Researcher: A phenylalanine with a glycine beside it marks our site on the molybdopterin synthase sulfur carrier subunit from a Flavobacteriaceae bacterium.

The target is: MKIKIRYFGQLTEIIGKKKEEISTESKNIIHLKEDLIKLHPVLKKYTIQIAQNNEIMGEKDILNSSQIDIFPPFSGG

The starting nanobody is: EVQLVESGGGLVQAGGSLRLSCAASGFTLSGKYTTWYRQAPGKEREWVAAIFTPRMISYADSVKGRFTISRDNSKNTVYLQMNSLKPEDTAVYYCNVEVYDDDDDDPDYWGQGTQVTVSS

Computed backbone of the complex, before any changes:
Amino acid sequence: MKIKIRYFGQLTEIIGKKKEEISTESKNIIHLKEDLIKLHPVLKKYTIQIAQNNEIMGEKDILNSSQIDIFPPFSGG
Amino acid sequence: EVQLVESGGGLVQAGGSLRLSCAASGFTLSGKYTTWYRQAPGKEREWVAAIFTPRMISYADSVKGRFTISRDNSKNTVYLQMNSLKPEDTAVYYCNVEVYDDDDDDPDYWGQGTQVTVSS
Repeated sequence: MKIKIRYFGQLTEIIGKKKEEISTESKNIIHLKEDLIKLHPVLKKYTIQIAQNNEIMGEKDILNSSQIDIFPPFSGG
Repeated sequence: EVQLVESGGGLVQAGGSLRLSCAASGFTLSGKYTTWYRQAPGKEREWVAAIFTPRMISYADSVKGRFTISRDNSKNTVYLQMNSLKPEDTAVYYCNVEVYDDDDDDPDYWGQGTQVTVSS
């Protein structure tokens, strides 16, 4: 499955690109995170949040979109 | 034509408040990652606050509890309410919008900045 990844905020500089396309067999968010860390080991050092369809996703949530957004952590205020 | 225009800066005494505006034209701010940055003379640009949706908001530790970011989609404007201002908040404040579009080279849009000066 091909997925378009978009990096936001400071993650763009950390990764060195704003977007990329990856092929993955991952079915959920935690497996996708593992794939991203294999591709970009620097991500081990940072807390990231993954969103799908403009919603922050939990680890067990299903990957059901061809576009995934990666953000620095959001706060409640 | 795409423009971002910051406004609302000025001179204020410590402890005071200002409200900055970032008005967009030529595209909609809804669904876009909008960030306020600031830069004091001789210092690196510092991230201040960001909004993606009303539920996806973040602040730098140095401004948490004093600054509030919000967006009014009907006015296509993002705001930064700055309360309890300190001299170290003195800087030019910039708004930045990250746009991802298949037709573009993924442009970042920046305003020209608005000066905030906090006197002791």

Modeller: That is target F8, which meets binder Y33, F52 and Y100, one from each CDR loop. Every structure and binding effect we discuss is computed, not measured. Each candidate modifies the best design so far, the baseline, and its substitutions carry forward only if it outranks that design.

Researcher: What about F52L with Y100I? F52 touches target F8, N54 and F71. Y100 lies against target R6, F8 and K18 and hydrogen-bonds to Y7's backbone.

Modeller: A large predicted loss, with no reliable placement for the nanobody. Branched side chains may substitute poorly for rings around target F8, though either change could be responsible.

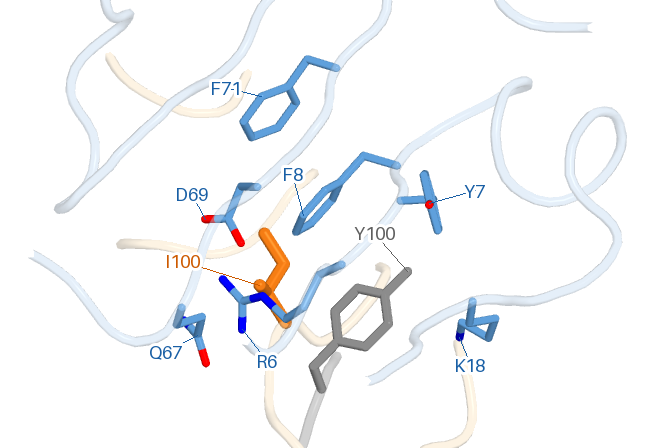
Y100I is overlaid on the earlier pose near target R6, F8 and K18, with the old side chain gray, the new orange and target residues blue. In every panel, a dashed line is a polar contact in that particular model; the description keeps to bonds found in a majority of the models.

Researcher: And Y100E with M56L, where the methionine contacts target I56, F71 and F74?

Modeller: It ranks far worse, and the binding geometry is uncertain. Trading a ring for a charge, or a flexible chain for a branched one, may spoil the packing.

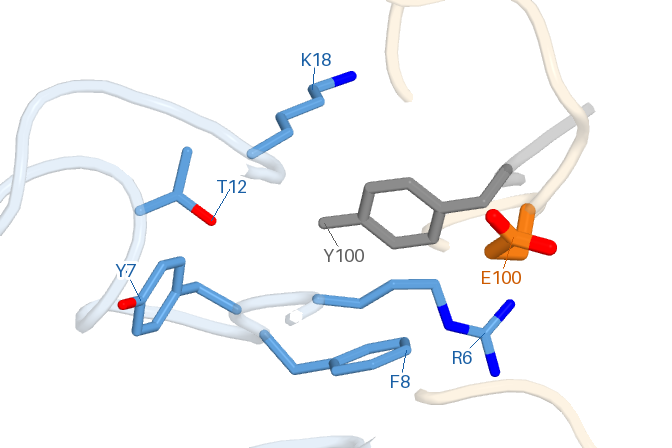
Y100E is shown with target R6, Y7, F8 and K18.

Researcher: Binder Y33 covers target F8, G9, F71 and F74. What does Y33S do?

Modeller: It is predicted to destabilize the complex greatly. No convincing pose emerges, probably because serine is too small to span that aromatic patch.

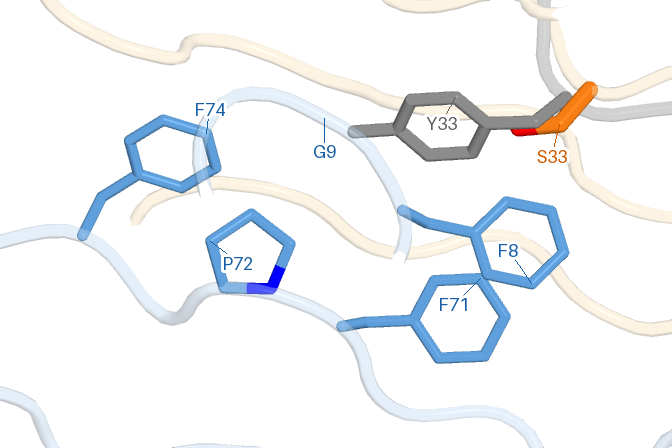
Y33S is shown with target F8, G9, F71 and F74.

Researcher: What about Y100H alone, at the ring facing target R6, F8 and K18?

Modeller: A predicted gain, making it the baseline. Histidine keeps that packing and the bond to target Y7. Binder V99 gains a backbone hydrogen bond to target K18, as do D101 and D102 to K19, while binder D106 loses its K18 packing and K19 salt bridge. The smaller ring may let CDR3 settle closer.

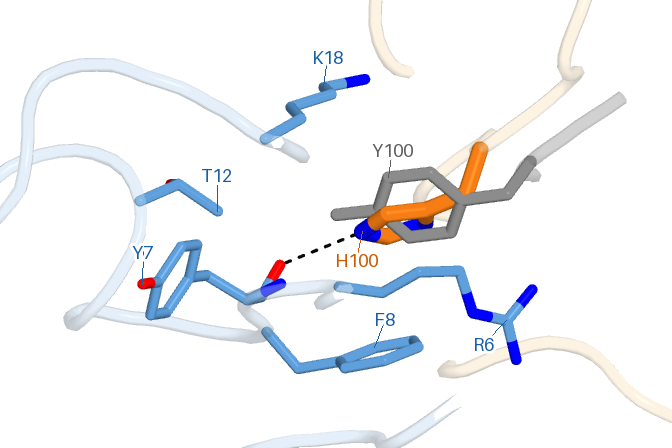
Y100H appears beside target R6, Y7, F8 and K18.

Researcher: And I57T with D102G? I57 pairs backbones with target S75. D102 makes a salt bridge to target K4 and a backbone bond to K19.

Modeller: This candidate ranks better and becomes the baseline. Both backbone bonds survive without the salt bridge. Binder F52 reaches target F74, and H100 replaces D101 in bonding to target K19. Glycine may ease the loop's turn, but threonine could contribute too.

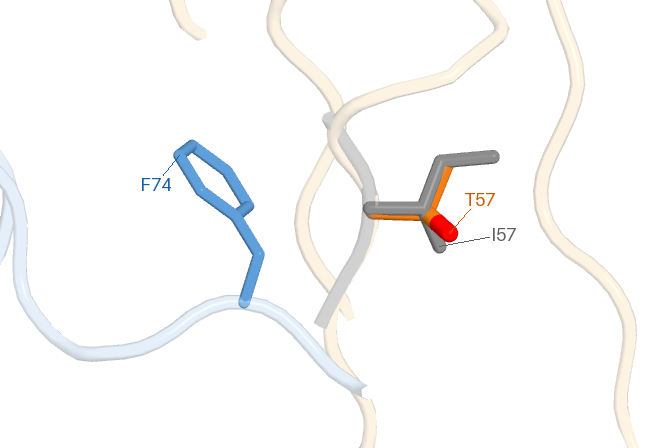
I57T appears beside target F74.

Researcher: Binder V99 bonds through its backbone to target K18. What does V99Q do?

Modeller: It ranks about level, so valine stays. The bond persists, presumably because it needs no particular side chain.

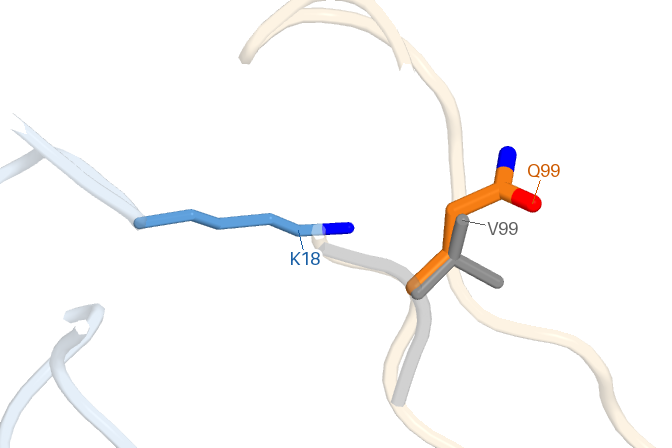
V99Q is shown with target K18.

Researcher: How about Y33R, on the target's aromatic patch, with D103N, where aspartate has no lasting contact?

Modeller: It underperforms badly in silico. Arginine touches target F8 and F71 but misses G9 and F74, and binder T57 and Y59 lose their backbone bonds to target S75. A charge on that nonpolar surface is the likelier cause.

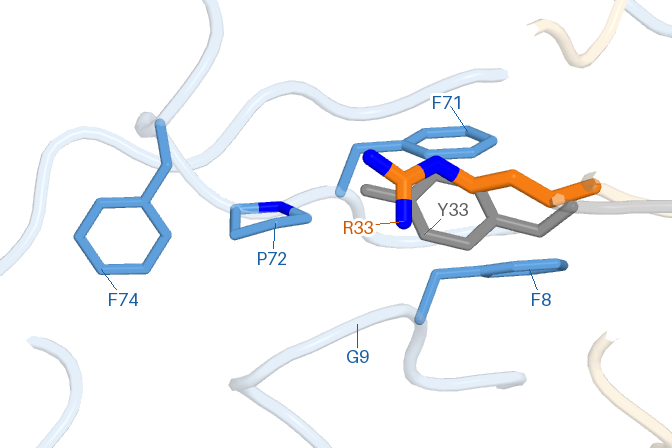
Y33R is shown with target F8, G9, F71 and F74.

Researcher: What of G102M, where glycine's backbone bonds to target K19?

Modeller: The predicted loss is large. Methionine rests on target K4 instead, while binder V99 loses target K18 and binder F52 loses target F8. Added bulk or reduced backbone freedom may reshape CDR3.

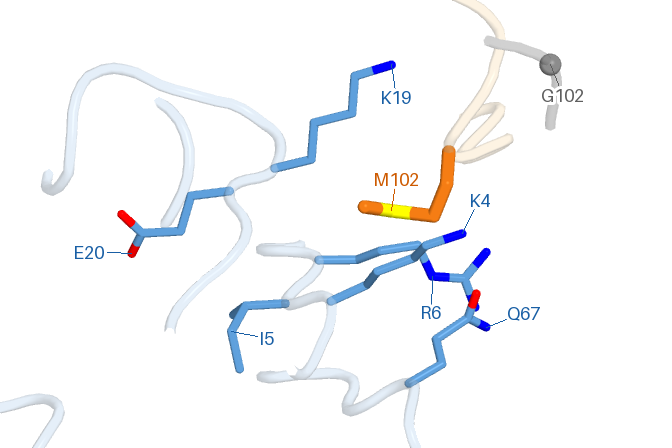
G102M appears near target K4, R6 and K19, with the old binder overlaid on the new pose.

Researcher: And Y59Q with D106N? The old residues make backbone bonds to target S75 and K18, respectively.

Modeller: Together they are predicted to stabilize the complex, and both join the baseline. Q59 hydrogen-bonds to target S75, and N106 keeps the K18 bond. Glutamine's polar reach or less charge crowding in the acidic CDR3 could explain it.

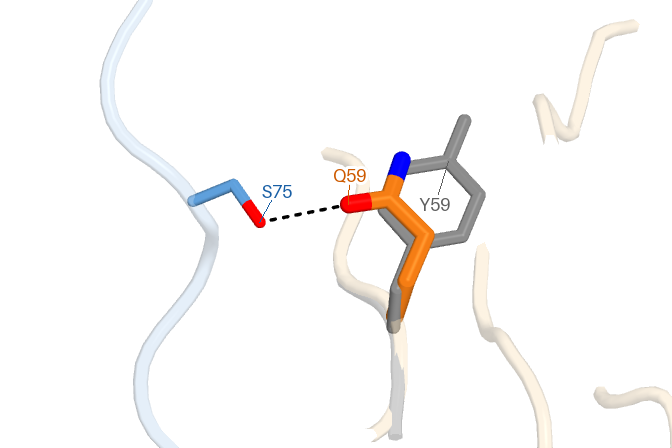
Y59Q appears beside target S75.

Researcher: What about T57P with H100Y? T57 pairs backbones with target S75, while H100 contacts target R6, Y7, F8, K18 and K19.

Modeller: It ranks far worse, without a dependable pose. The starting design accommodates Y100, so I suspect proline, which has no backbone NH to donate.

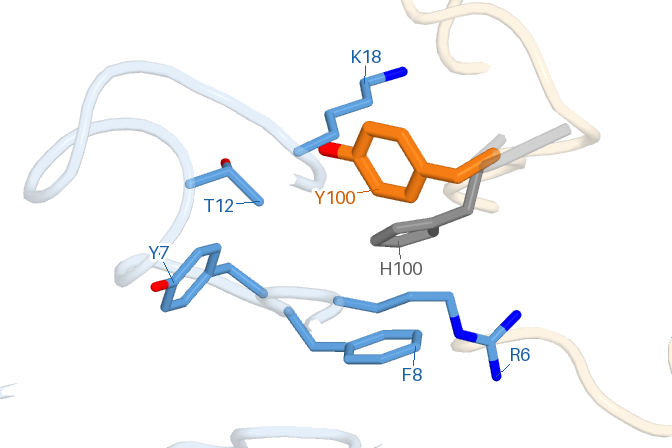
H100Y is overlaid on the earlier pose near target R6, F8 and K18.

Researcher: And at those same contacts, T57P with H100N?

Modeller: Another large predicted loss, and the placement is unresolved. The shared proline remains a suspect, although removing the ring may also hurt.

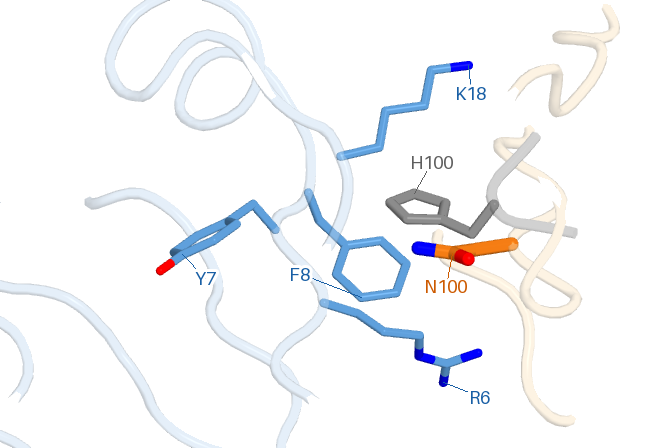
H100N is shown with target R6, Y7, F8 and K18.

Researcher: How about F52Y with E98S? F52 touches target F8, F71 and F74. E98 touches target F8 and bonds to G9's backbone.

Modeller: The pair strongly underperforms in silico. Y52 bonds to target N54 but leaves F8, and S98 loses the G9 bond. The hydroxyl may redirect the ring, and serine is probably too short.

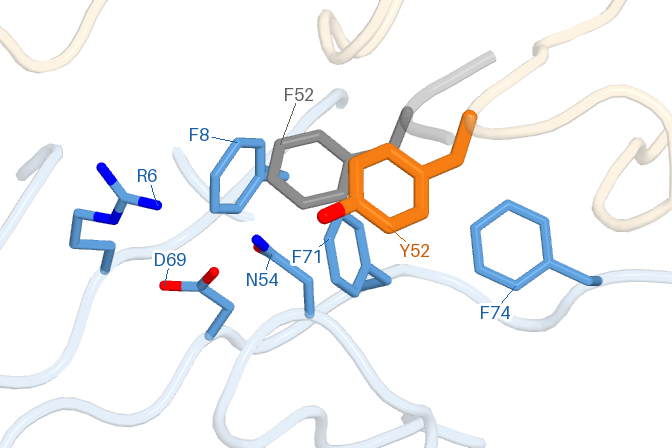
F52Y appears among target F8, N54, F71 and F74.

Researcher: Binder S58 rests on target F74, and H100 bonds to target Y7. What about S58Y with H100F?

Modeller: They are predicted to destabilize the complex severely, leaving no trustworthy arrangement. Phenylalanine's ring lacks a hydrogen-bond donor, and tyrosine may crowd target F74.

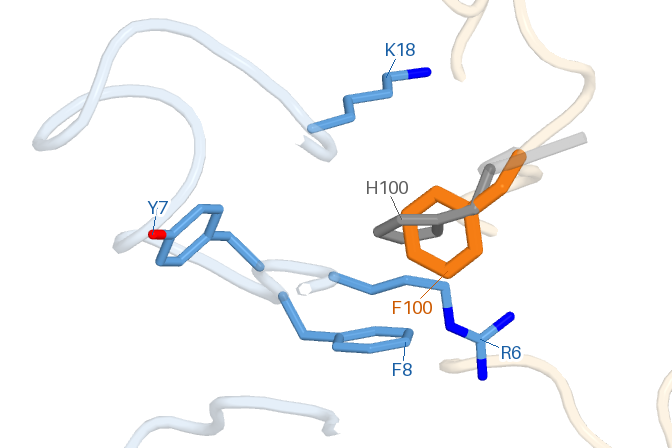
H100F is overlaid on the earlier pose near target R6, Y7, F8 and K18.

Researcher: And F52I with E98D, at the contacts with the target's phenylalanines and G9?

Modeller: This candidate ranks far worse, with no clear pose to interpret. Losing the flat ring or shortening the acid could each matter.

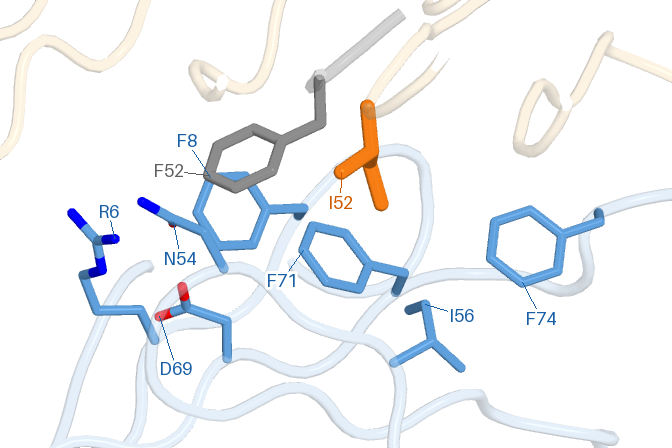
F52I is shown with target F8, F71 and F74.

Researcher: What about F52L with S58D, where both old residues touch target F74?

Modeller: A large predicted loss, with the nanobody repositioned. L52 meets target I56, F71 and F74 but misses F8. D58 bonds to target S75, while binder Q59 lets it go. The new contacts apparently cannot make up for the original fit.

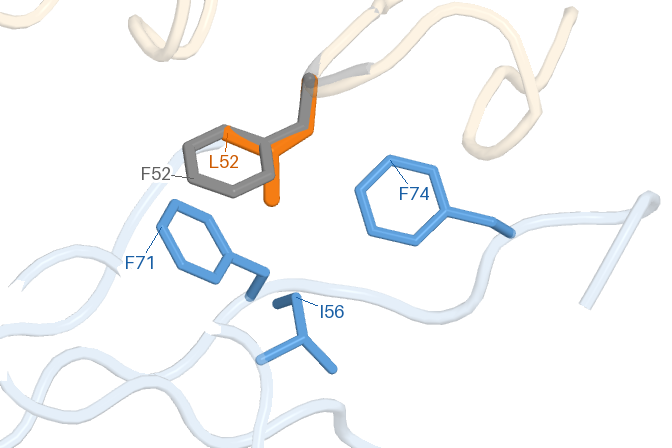
F52L appears near target I56, F71 and F74, with the old binder overlaid on the new pose.

Researcher: And M56Y with T57H? M56 lies across target I56, F71 and F74, beside T57's bond to target S75.

Modeller: It underperforms by a wide margin in silico. The pose moves, and although H57 keeps the backbone pairing, Y56 misses target F71 and binder F52 leaves target F8. The bulkier residues may displace CDR2.

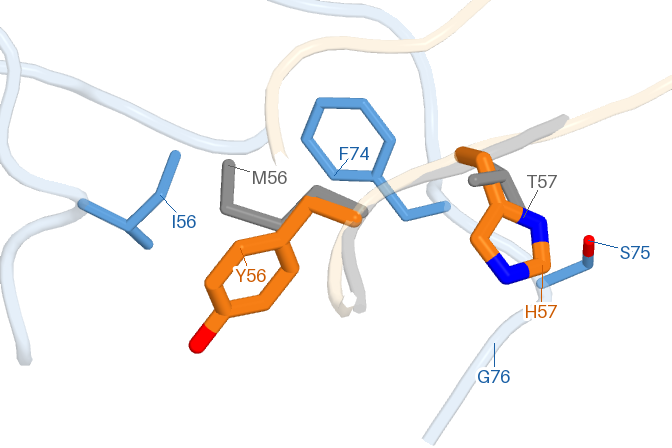
M56Y and T57H appear near target I56, F74 and S75, with the old binder overlaid on the new pose.

Researcher: What about F52Y with S58G, at the ring on the target's phenylalanines and the serine on target F74?

Modeller: It ranks far worse. Y52 hydrogen-bonds to target R6, N54 and D69 but leaves F74, which G58 only grazes. Binder T57 and Q59 lose their bonds to target S75. The added polar bonds seem a poor exchange for that edge of the site.

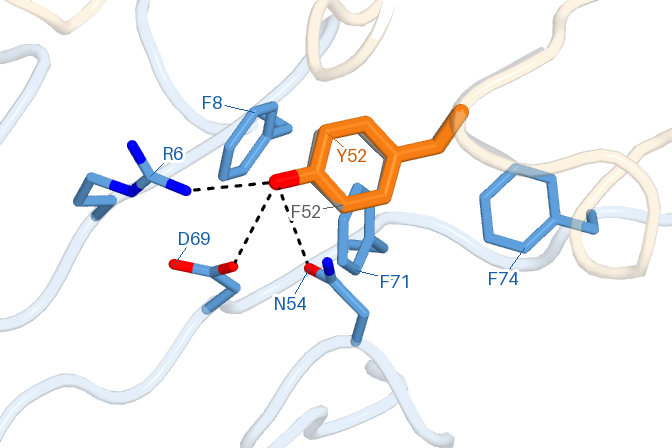
F52Y is shown with target R6, N54, D69 and F74.

Researcher: And T57I with G102D, where the current backbones bond to target S75 and K19?

Modeller: A predicted loss. Both bonds remain, and binder D102 and D104 gain salt bridges to target K19, while H100 loses its bond there. The contacts alone do not explain the result, but it agrees with the earlier predicted gain from the opposite substitutions.

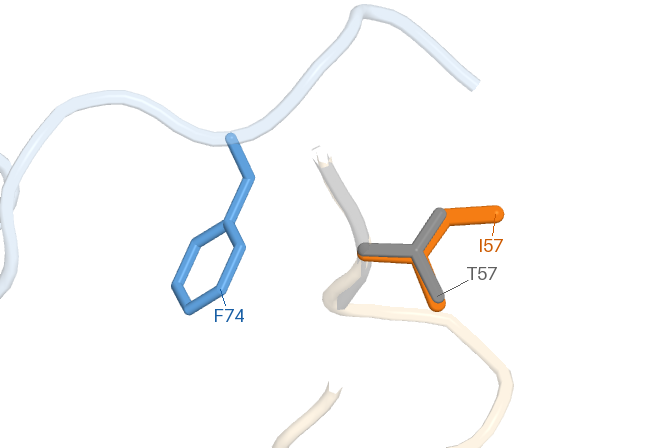
T57I appears beside target F74.

Researcher: Which design ranks best overall?

Modeller: The one carrying I57T, Y59Q, Y100H, D102G and D106N. It ranks far better than the start, and its interface is confidently predicted.

Its sequence is: EVQLVESGGGLVQAGGSLRLSCAASGFTLSGKYTTWYRQAPGKEREWVAAIFTPRMTSQADSVKGRFTISRDNSKNTVYLQMNSLKPEDTAVYYCNVEVHDGDDDNPDYWGQGTQVTVSS

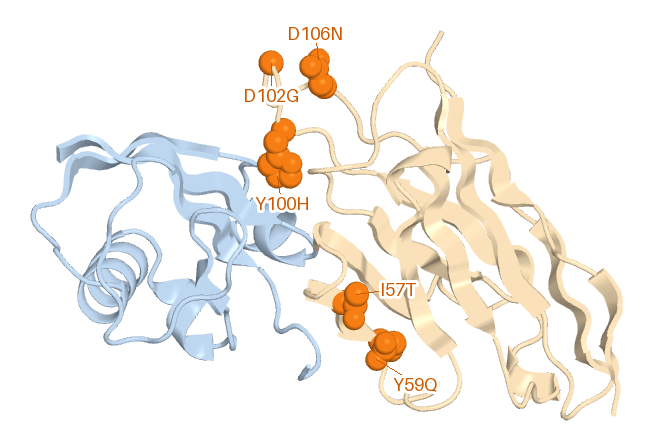
The final complex shows the target in pale blue and the binder in pale orange, with side chains changed from the start as orange spheres.

Researcher: So what does this target want from a binder?

Modeller: The predictions favor covering target F8, F71 and F74 with binder rings Y33 and F52, flexible M56 and small S58. At one edge, binder T57's backbone and polar Q59 hold target S75. At the other, binder E98 reaches target G9, the compact polar ring of H100 bonds to target Y7, and a less acidic CDR3 containing G102 offers its backbone to target K18 and K19. Binder position 99 tolerates valine or glutamine.

The clearest things to avoid in the binder are serine at 33 and methionine at 102. Paired substitutions also argue, less directly, against proline at 57, replacing F52, M56 or S58, shortening E98, or giving up the ring or its hydrogen bond at 100. In these predictions, extra polar contacts do not compensate for disturbed aromatic packing and lost backbone bonds.